# Designing a nanobody against the stress protein CsbD

The target is general stress protein CsbD from Betaproteobacteria, or possibly one domain of it. The site is largely helical, with some loop residues alongside. The binder is a nanobody, a single antibody domain with three variable loops, CDR1 to CDR3. Residues are numbered sequentially along each chain, without an antibody numbering scheme.

Target sequence: MTWDTIQGNWPHLTGQAKFRWDMLSGADLRSVAGDRGELSARIQERYGVSPEEAHAQVQNWEDSAHSSWLY

Starting nanobody: QVQLVESGGGLVQAGGSLRLSCAVSGRTSSVSAYGWFRQAPGKEREFVAGILVSDGFTYVADSAKGRFTISRDNAKNSVYLQMDSLKPEDTALYYCAARRPGALGDGDYASLFAYWGQGTQVTVSS

The two are predicted to dock like this:
């Protein structure tokens, strides 16, 4: 699944994101609003990790994302 | 510390059903999610299903979607995996696992989980 698809379906994907990153609250995920950069920034903030680590987290999540998450 | 003990494995014919149970004890208030994993001989361990403690969100891997259901009974401190329409390729050692809040994985779901059971064998004959 591409990031354009992730962003366009964000309200249906917040459960998957919360399952991956349980330090992100519902409010955090709403403020991200499917923006890749905002997701990376919120991971950096909540987990106290470098931009490089947060980018790797987001990339790995994108690589694992399936259209089946949308059912 | 969190301790996990699986049960309910066994031999079943293809098309059959099994329900695995995971008895959870110890500091369960420090668990943010539970999961089921499996490992067949000669294969890497794979994620099967998970459940978030906070809101009960469940996720089932594509290989098991529509056939397996994860559930939790908080009063009994137990996690279950209902396995229906079993196939020979489901044959594996099944592990229950628990995750602490704030775990940050390396892309593999297993890296998120700190506590693991000993496993229960599921064998599906054709």
């Amino acid at each position: 699944m591409t990031w354009d698809t992730i962003q366009g379906n964000w309200p249906h994907l917040t459960g998957q994101a919360k399952f991956r990153w349980d330090m992100l609250s519902g409010a955090d995920l709403r403020s991200v609003a499917g923006d890749r950069g905002e997701l990376s920034a919120r991971i950096q903030e909540r987990y106290g990790v470098s931009p490089e680590e947060a980018h790797a987290q987001v990339q790995n999540w994108e690589d694992s994302a399936h259209s089946s998450w949308l059912y | 510390q969190v301790q996990l003990v699986e049960s309910g494995g066994g031999l079943v014919q293809a098309g059959g059903s099994l329900r695995l149970s995971c008895a959870v004890s110890g500091r369960t208030s420090s668990v943010s999610a539970y999961g089921w994993f499996r490992q067949a001989p000669g294969k890497e361990r794979e994620f099967v299903a998970g459940i978030l403690v906070s809101d009960g969100f469940t996720y089932v891997a594509d290989s098991a979607k529509g056939r397996f259901t994860i559930s939790r009974d908080n009063a009994k401190n137990s996690v279950y995996l209902q396995m229906d329409s079993l196939k020979p390729e489901d044959t594996a050692l099944y592990y229950c696992a628990a995750r602490r809040p704030g775990a940050l994985g390396d892309g593999d779901y297993a890296s998120l989980f700190a506590y693991w059971g000993q496993g229960t064998q599921v064998t599906v004959s054709s």

All structures and binding effects here come from computation, and none has been measured.

At the outset, CDR2 and framework residue F47 gather around target F19, while CDR3 stretches from target F19 and D22 to Y47 and Q57. Each design is compared with the parent sequence, meaning the best one so far. Mutations always refer to the binder.

## Around target D22 and F19

With A103Q, the predicted affinity of the binder for the target stays where it was. A103, in CDR3, only grazes target R20, D22 and Y47, and glutamine only grazes D22. Nearby, binder R99 and L112 gain contacts with target R20, while binder Y109 loses its packing there and Y59 loses its packing on target F19. The longer side chain seems to find no partner, and the parent sequence is kept.

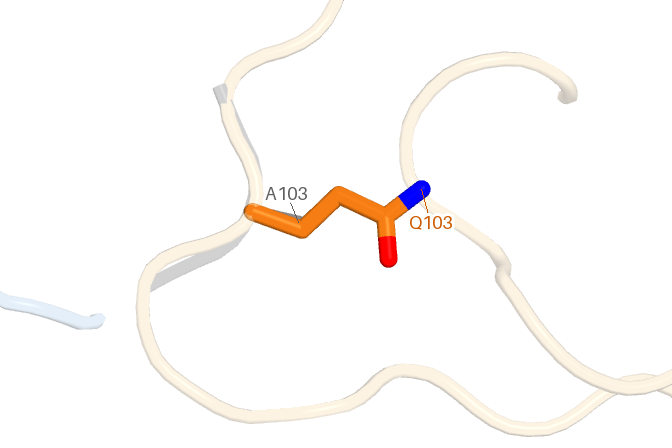
A103Q, with the old side chain gray and the new one orange; target residues, blue in the close-ups, are too distant to appear here. Throughout, dashed lines are the polar contacts of just the one model drawn; a bond that most other predictions lack is treated as absent in the text.

Variant S32N is predicted to be strongly affinity-lowering. Serine in CDR1 hydrogen-bonds to target D22, and so does asparagine. The visible loss lies elsewhere, in the hydrogen bond from binder Y59 to target W69. The larger amide may shift how the binder sits, but the contacts do not account for so large a penalty.

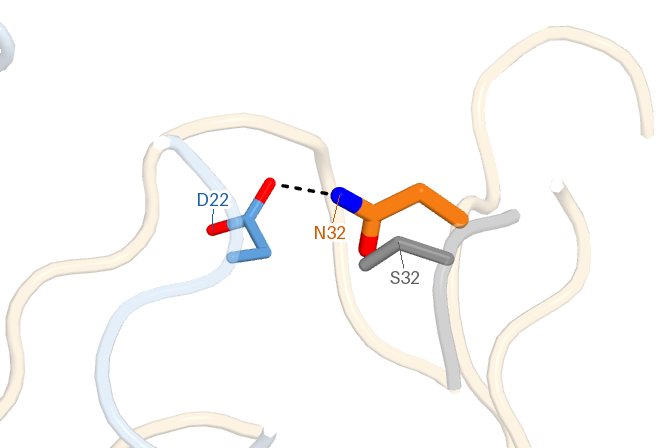
S32N beside target D22.

Introduce F57H and what you get is a decline in predicted binding. In CDR2, F57 lies against target G15, Q16 and F19, whereas histidine makes no lasting contact. Binder Y59 picks up contacts with G15 but loses its hydrogen bond to W69, and binder L52 and D55 both lose hold of target K18. The smaller, more polar ring probably covers this helical surface poorly, unsettling its neighbors.

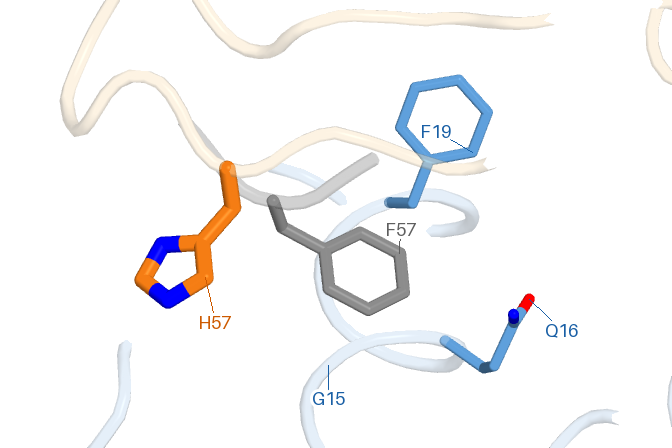
F57H with target G15, Q16 and F19.

Introducing R99L into the binder decreases its predicted affinity for the target. This CDR3 arginine hydrogen-bonds to the backbone of target F19, rests against D22 and forms a salt bridge with it. Leucine only packs against F19, and the binder adopts a different pose. Leucine offers neither a charge nor a side-chain hydrogen-bond donor, so the polar interactions of arginine likely help fix the binder's orientation.

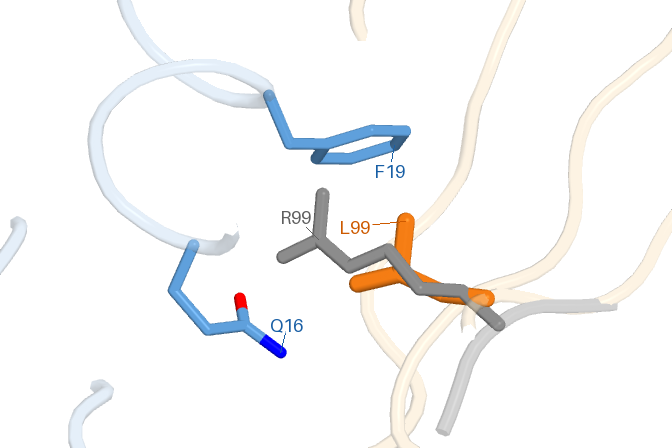
R99L with target Q16 and F19, the old binder superimposed on the new pose.

## The middle of CDR3

With L104H, predicted affinity falls sharply. Leucine nestles against target Y47 and Q57. Histidine keeps Y47, reaches V49 and hydrogen-bonds to Q57, but the backbone of neighboring binder G105 trades its hydrogen bond with Q57 for one with R20. Binder L112 also gains contact with R20, and F57 loses target Q16. A new hydrogen bond is no guarantee of progress: the polar ring appears to seat the loop less well than leucine does.

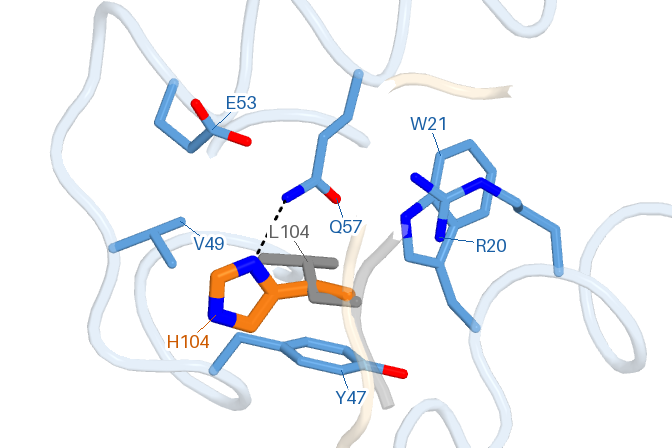
L104H among target R20, W21, Y47, V49, E53 and Q57.

Variant G102S is computed to be affinity-lowering. Glycine hydrogen-bonds to target D22 through its backbone. Serine preserves that bond and adds contact with M23, while binder Y109 loses its packing on target R20. Glycine allows tight approaches and backbone angles that other residues disfavor, and the loop may rely on that freedom.

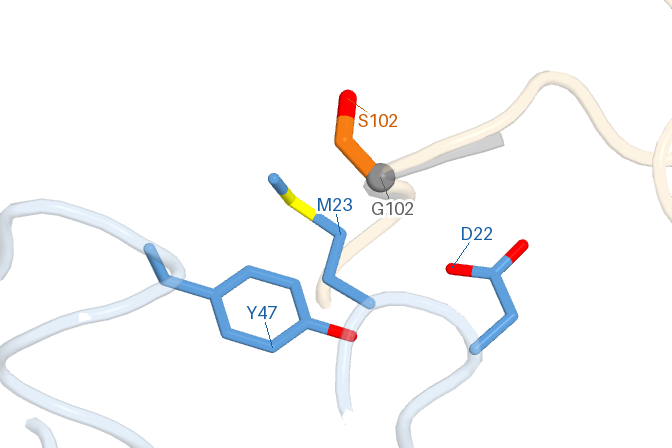
G102S near target D22, M23 and Y47.

## CDR2 facing target K18 and F19

Introduce L52Y and the result is a steep decline in predicted binding. Leucine sits against target K18 and F19. With tyrosine, no reliable pose emerges, so there are no new contacts to interpret. A plausible inference is that the long, rigid ring cannot fit the space leucine occupies.

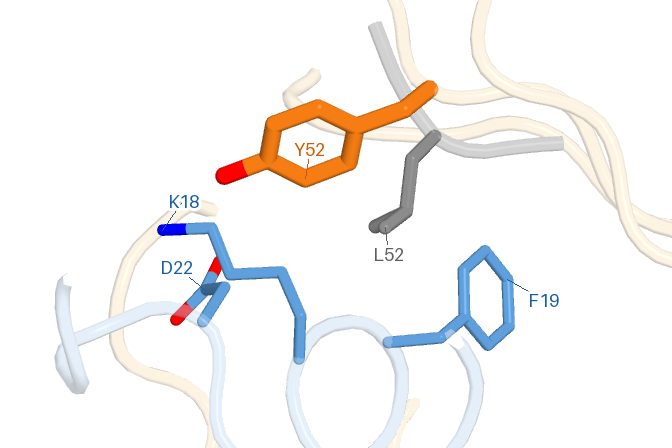
L52Y with target K18, F19 and D22.

Introducing G50S greatly decreases predicted affinity. Glycine lies just at the edge of contact with target F19, and serine presses against it. Meanwhile, binder F57 loses target Q16, Y109 loses R20, and framework K65 loses its hydrogen bond to the backbone of S68. Such scattered losses suggest that glycine leaves room for the F19 ring, and that even a small side chain pushes the partners out of register.

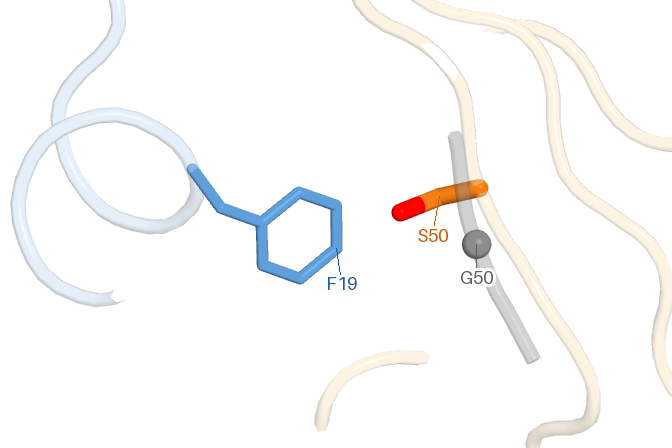
G50S beside target F19.

## CDR3 and the target surface from R20 to D63

With A103R, predicted affinity is essentially unchanged. Arginine only brushes target D22 and Y47, forming no salt bridge despite the nearby acid. Binder S32 gains packing on D22 and L104 on V49, while Y109 loses R20. Together with the glutamine result, this suggests that position 103 has room for long side chains but little use for them. Alanine stays.

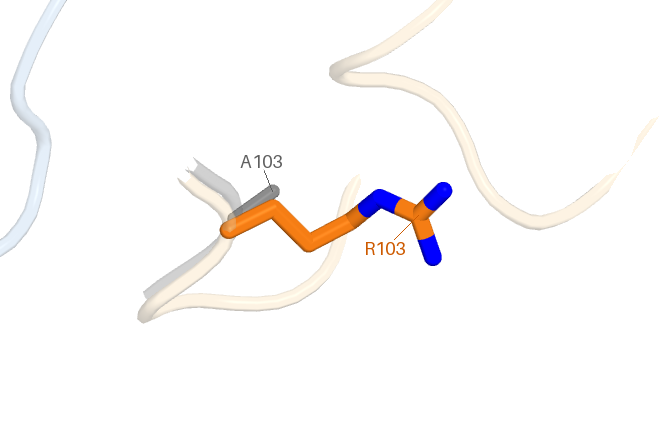
A103R, with no target residue near enough to be drawn.

Variant G107K is predicted to be affinity-enhancing. Glycine scarcely reaches target R20 and N60, whereas lysine lies against N60. Hydrogen bonds also appear from binder R99 to the backbone of target R20, and from the backbone of binder D106 to R20. This glycine apparently borders unused surface, which a long side chain can cover while helping the loop settle. G107K joins the parent sequence.

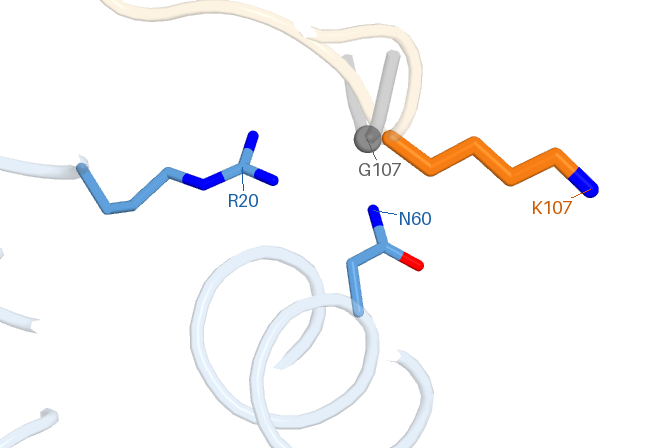
G107K with target R20 and N60.

Introduce D106Y and you get no real shift in predicted binding. Aspartate and tyrosine make the same backbone hydrogen bond to target R20. An acid next to an arginine might suggest a salt bridge, but the contact here belongs to the main chain, which probably explains why so different a side chain is tolerated. The mutation is not retained.

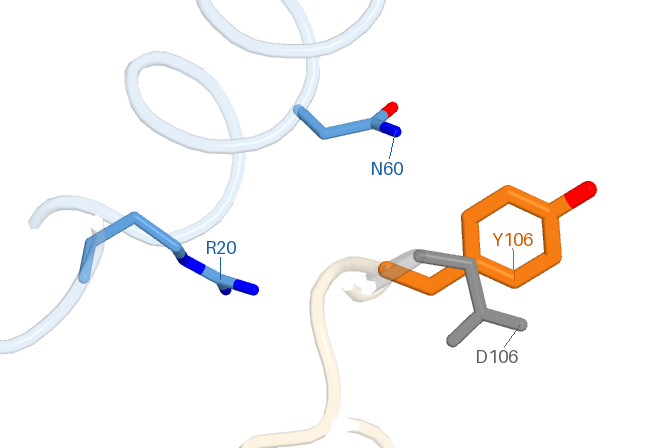
D106Y near target R20 and N60.

Introducing L104R decreases the binder's predicted affinity. Leucine's packing on target Y47 and Q57 gives way to contact with V49 and a backbone hydrogen bond to R20. Binder G105 loses its backbone bond to Q57, and D106 loses its own to R20. Histidine and arginine thus both break the link between G105 and Q57, suggesting that a compact, nonpolar residue at 104 holds this stretch in place.

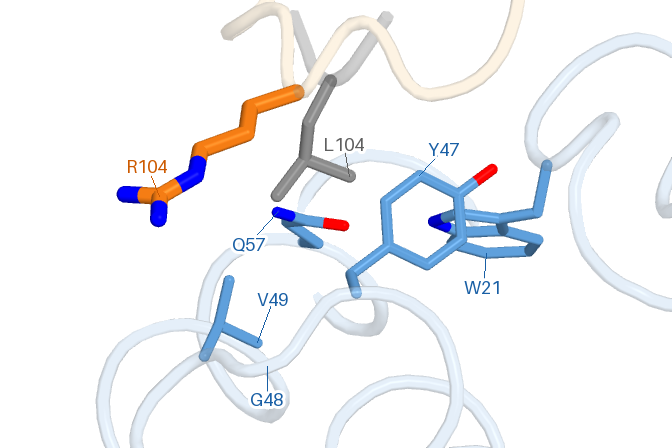
L104R among target W21, Y47, G48, V49 and Q57.

With Y109L, predicted affinity holds steady. Tyrosine rests on target F19 and R20, while leucine hardly reaches either. This packing seems to contribute little, which also cautions against blaming earlier declines on the loss of contact between Y109 and R20. The parent sequence keeps tyrosine.

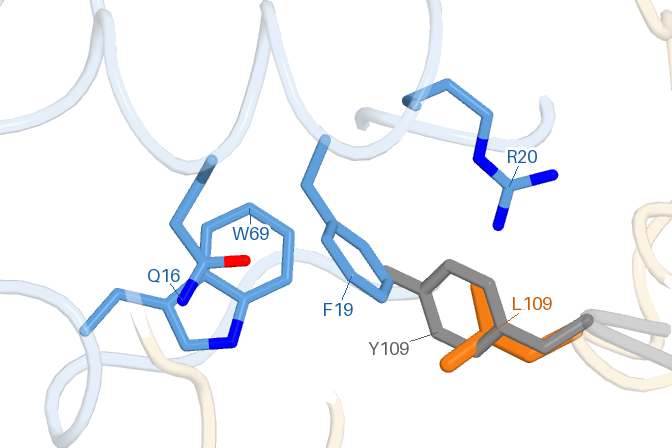
Y109L with target Q16, F19, R20 and W69.

## CDR3 at the target's D22–M23 loop

Variant G102A is computed to be affinity-lowering. Like serine, alanine keeps the backbone hydrogen bond to target D22 and adds contact with M23. Binder R99 loses its bond to the R20 backbone, and Y109 again loses R20. Since both a polar and a nonpolar small residue fare worse than glycine, the likely problem is having a side chain here at all.

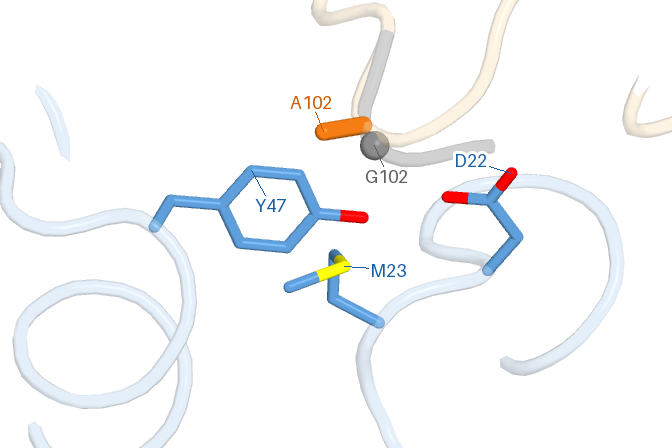
G102A near target D22, M23 and Y47.

Introduce P101R and what you get is an improvement in predicted binding. Proline makes only glancing contact with target D22, whereas arginine lies along both D22 and M23, and binder R99 gives up its packing on D22. The gain may come from covering more of the target loop, or from releasing proline's backbone constraint. A positive charge suits this acidic spot, though R101 forms no salt bridge. P101R joins G107K in the parent sequence.

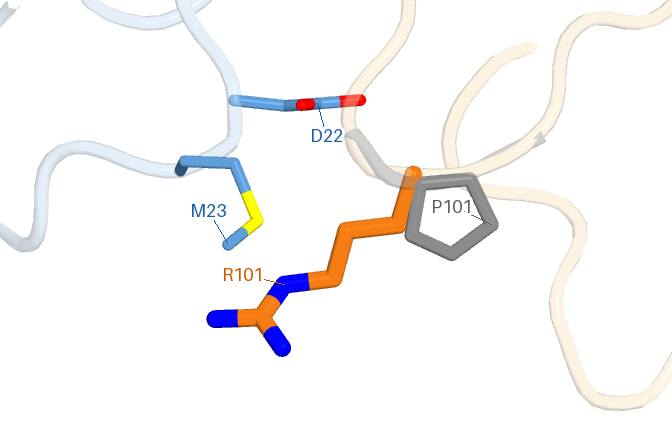
P101R with target D22 and M23.

## The helical surfaces at target N60 and Q16

Introducing K107R leaves predicted affinity about the same. In the current parent sequence, K107 packs against target N60 and D63, forms a salt bridge with D63, and bonds to R20 through its backbone. Arginine keeps the salt bridge and the N60 packing and adds a hydrogen bond to N60, but loses the D63 packing and the R20 bond. Either long, positive side chain appears to serve, and lysine stays.

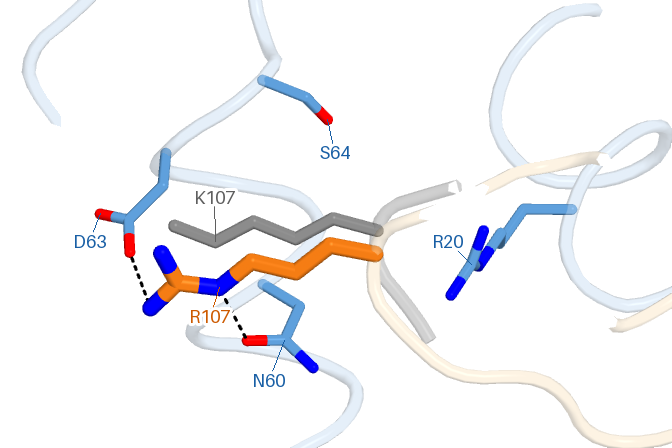
K107R with target R20, N60, D63 and S64.

With Y59R, predicted affinity drops steeply. This CDR2 tyrosine lies against target Q16, F19 and W69 and hydrogen-bonds to W69. Arginine touches the same residues but moves the hydrogen bond to Q16. Farther away, binder K107 loses its packing and salt bridge with D63, and Y109 loses R20. A flexible, charged chain is probably a poor substitute for a flat ring among the target's aromatic residues.

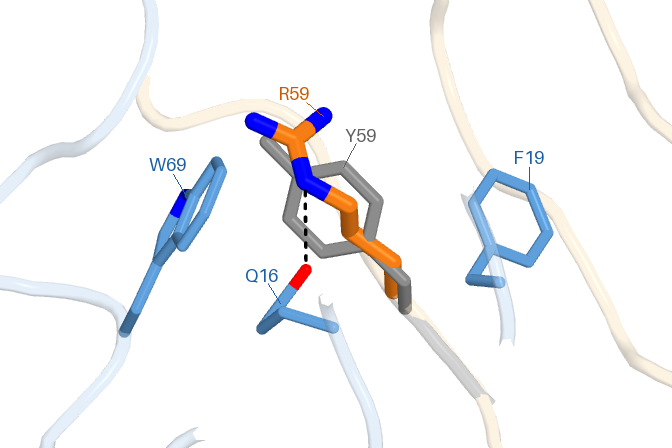
Y59R with target Q16, F19 and W69.

Variant S54D is predicted to be affinity-preserving. Serine in CDR2 barely reaches target K18, whereas aspartate forms a salt bridge with it, and binder R99 regains packing on D22. Binder D55 already pairs with K18 in the parent sequence, so another acid may add little beyond the cost of shedding its water. Serine is kept.

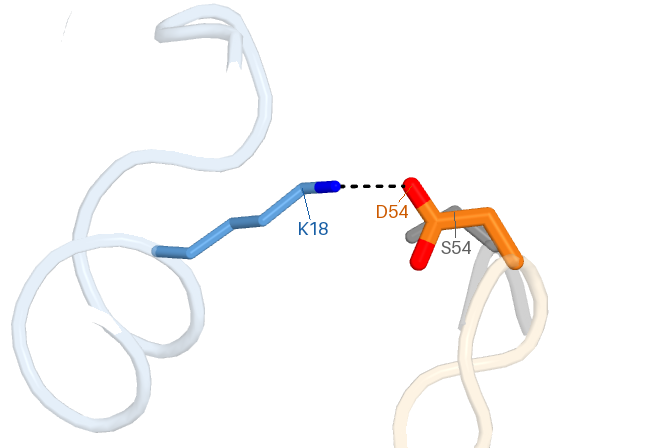
S54D beside target K18.

## What the target asks of a binder

The best design overall is G107K+P101R. It is predicted to bind better than the starting nanobody, and its interface is modelled with moderate confidence.

Final nanobody: QVQLVESGGGLVQAGGSLRLSCAVSGRTSSVSAYGWFRQAPGKEREFVAGILVSDGFTYVADSAKGRFTISRDNAKNSVYLQMDSLKPEDTALYYCAARRRGALGDKDYASLFAYWGQGTQVTVSS

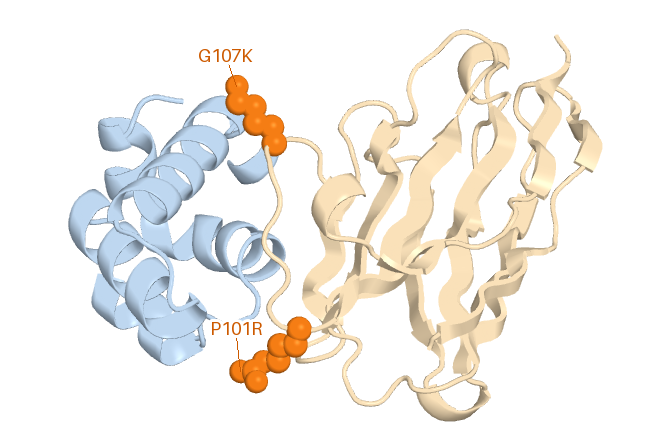
The final complex, with the target pale blue, the binder pale orange and the side chains that differ from the start as orange spheres.

The predictions favor a closely fitted CDR2 around target F19: glycine at binder position 50, leucine at 52, phenylalanine at 57 and tyrosine at 59, the last also bonding to target W69. At the target's D22–M23 loop, they favor a small serine at 32, arginines at 99 and 101, and glycine at 102. Farther along CDR3, they favor leucine at 104 against target Y47 and Q57, and a long, positive side chain at 107 toward N60 and D63.

Binder positions 54, 103, 106 and 109 tolerate the substitutions tried, with no predicted gain. The changes to avoid are added bulk at 32, 50, 52 or 102, loss of the arginine at 99, and histidine or arginine in place of the packing residues at 57, 59 and 104. The predicted gains come from extending CDR3 side chains onto nearby free surface while leaving the fitted core intact.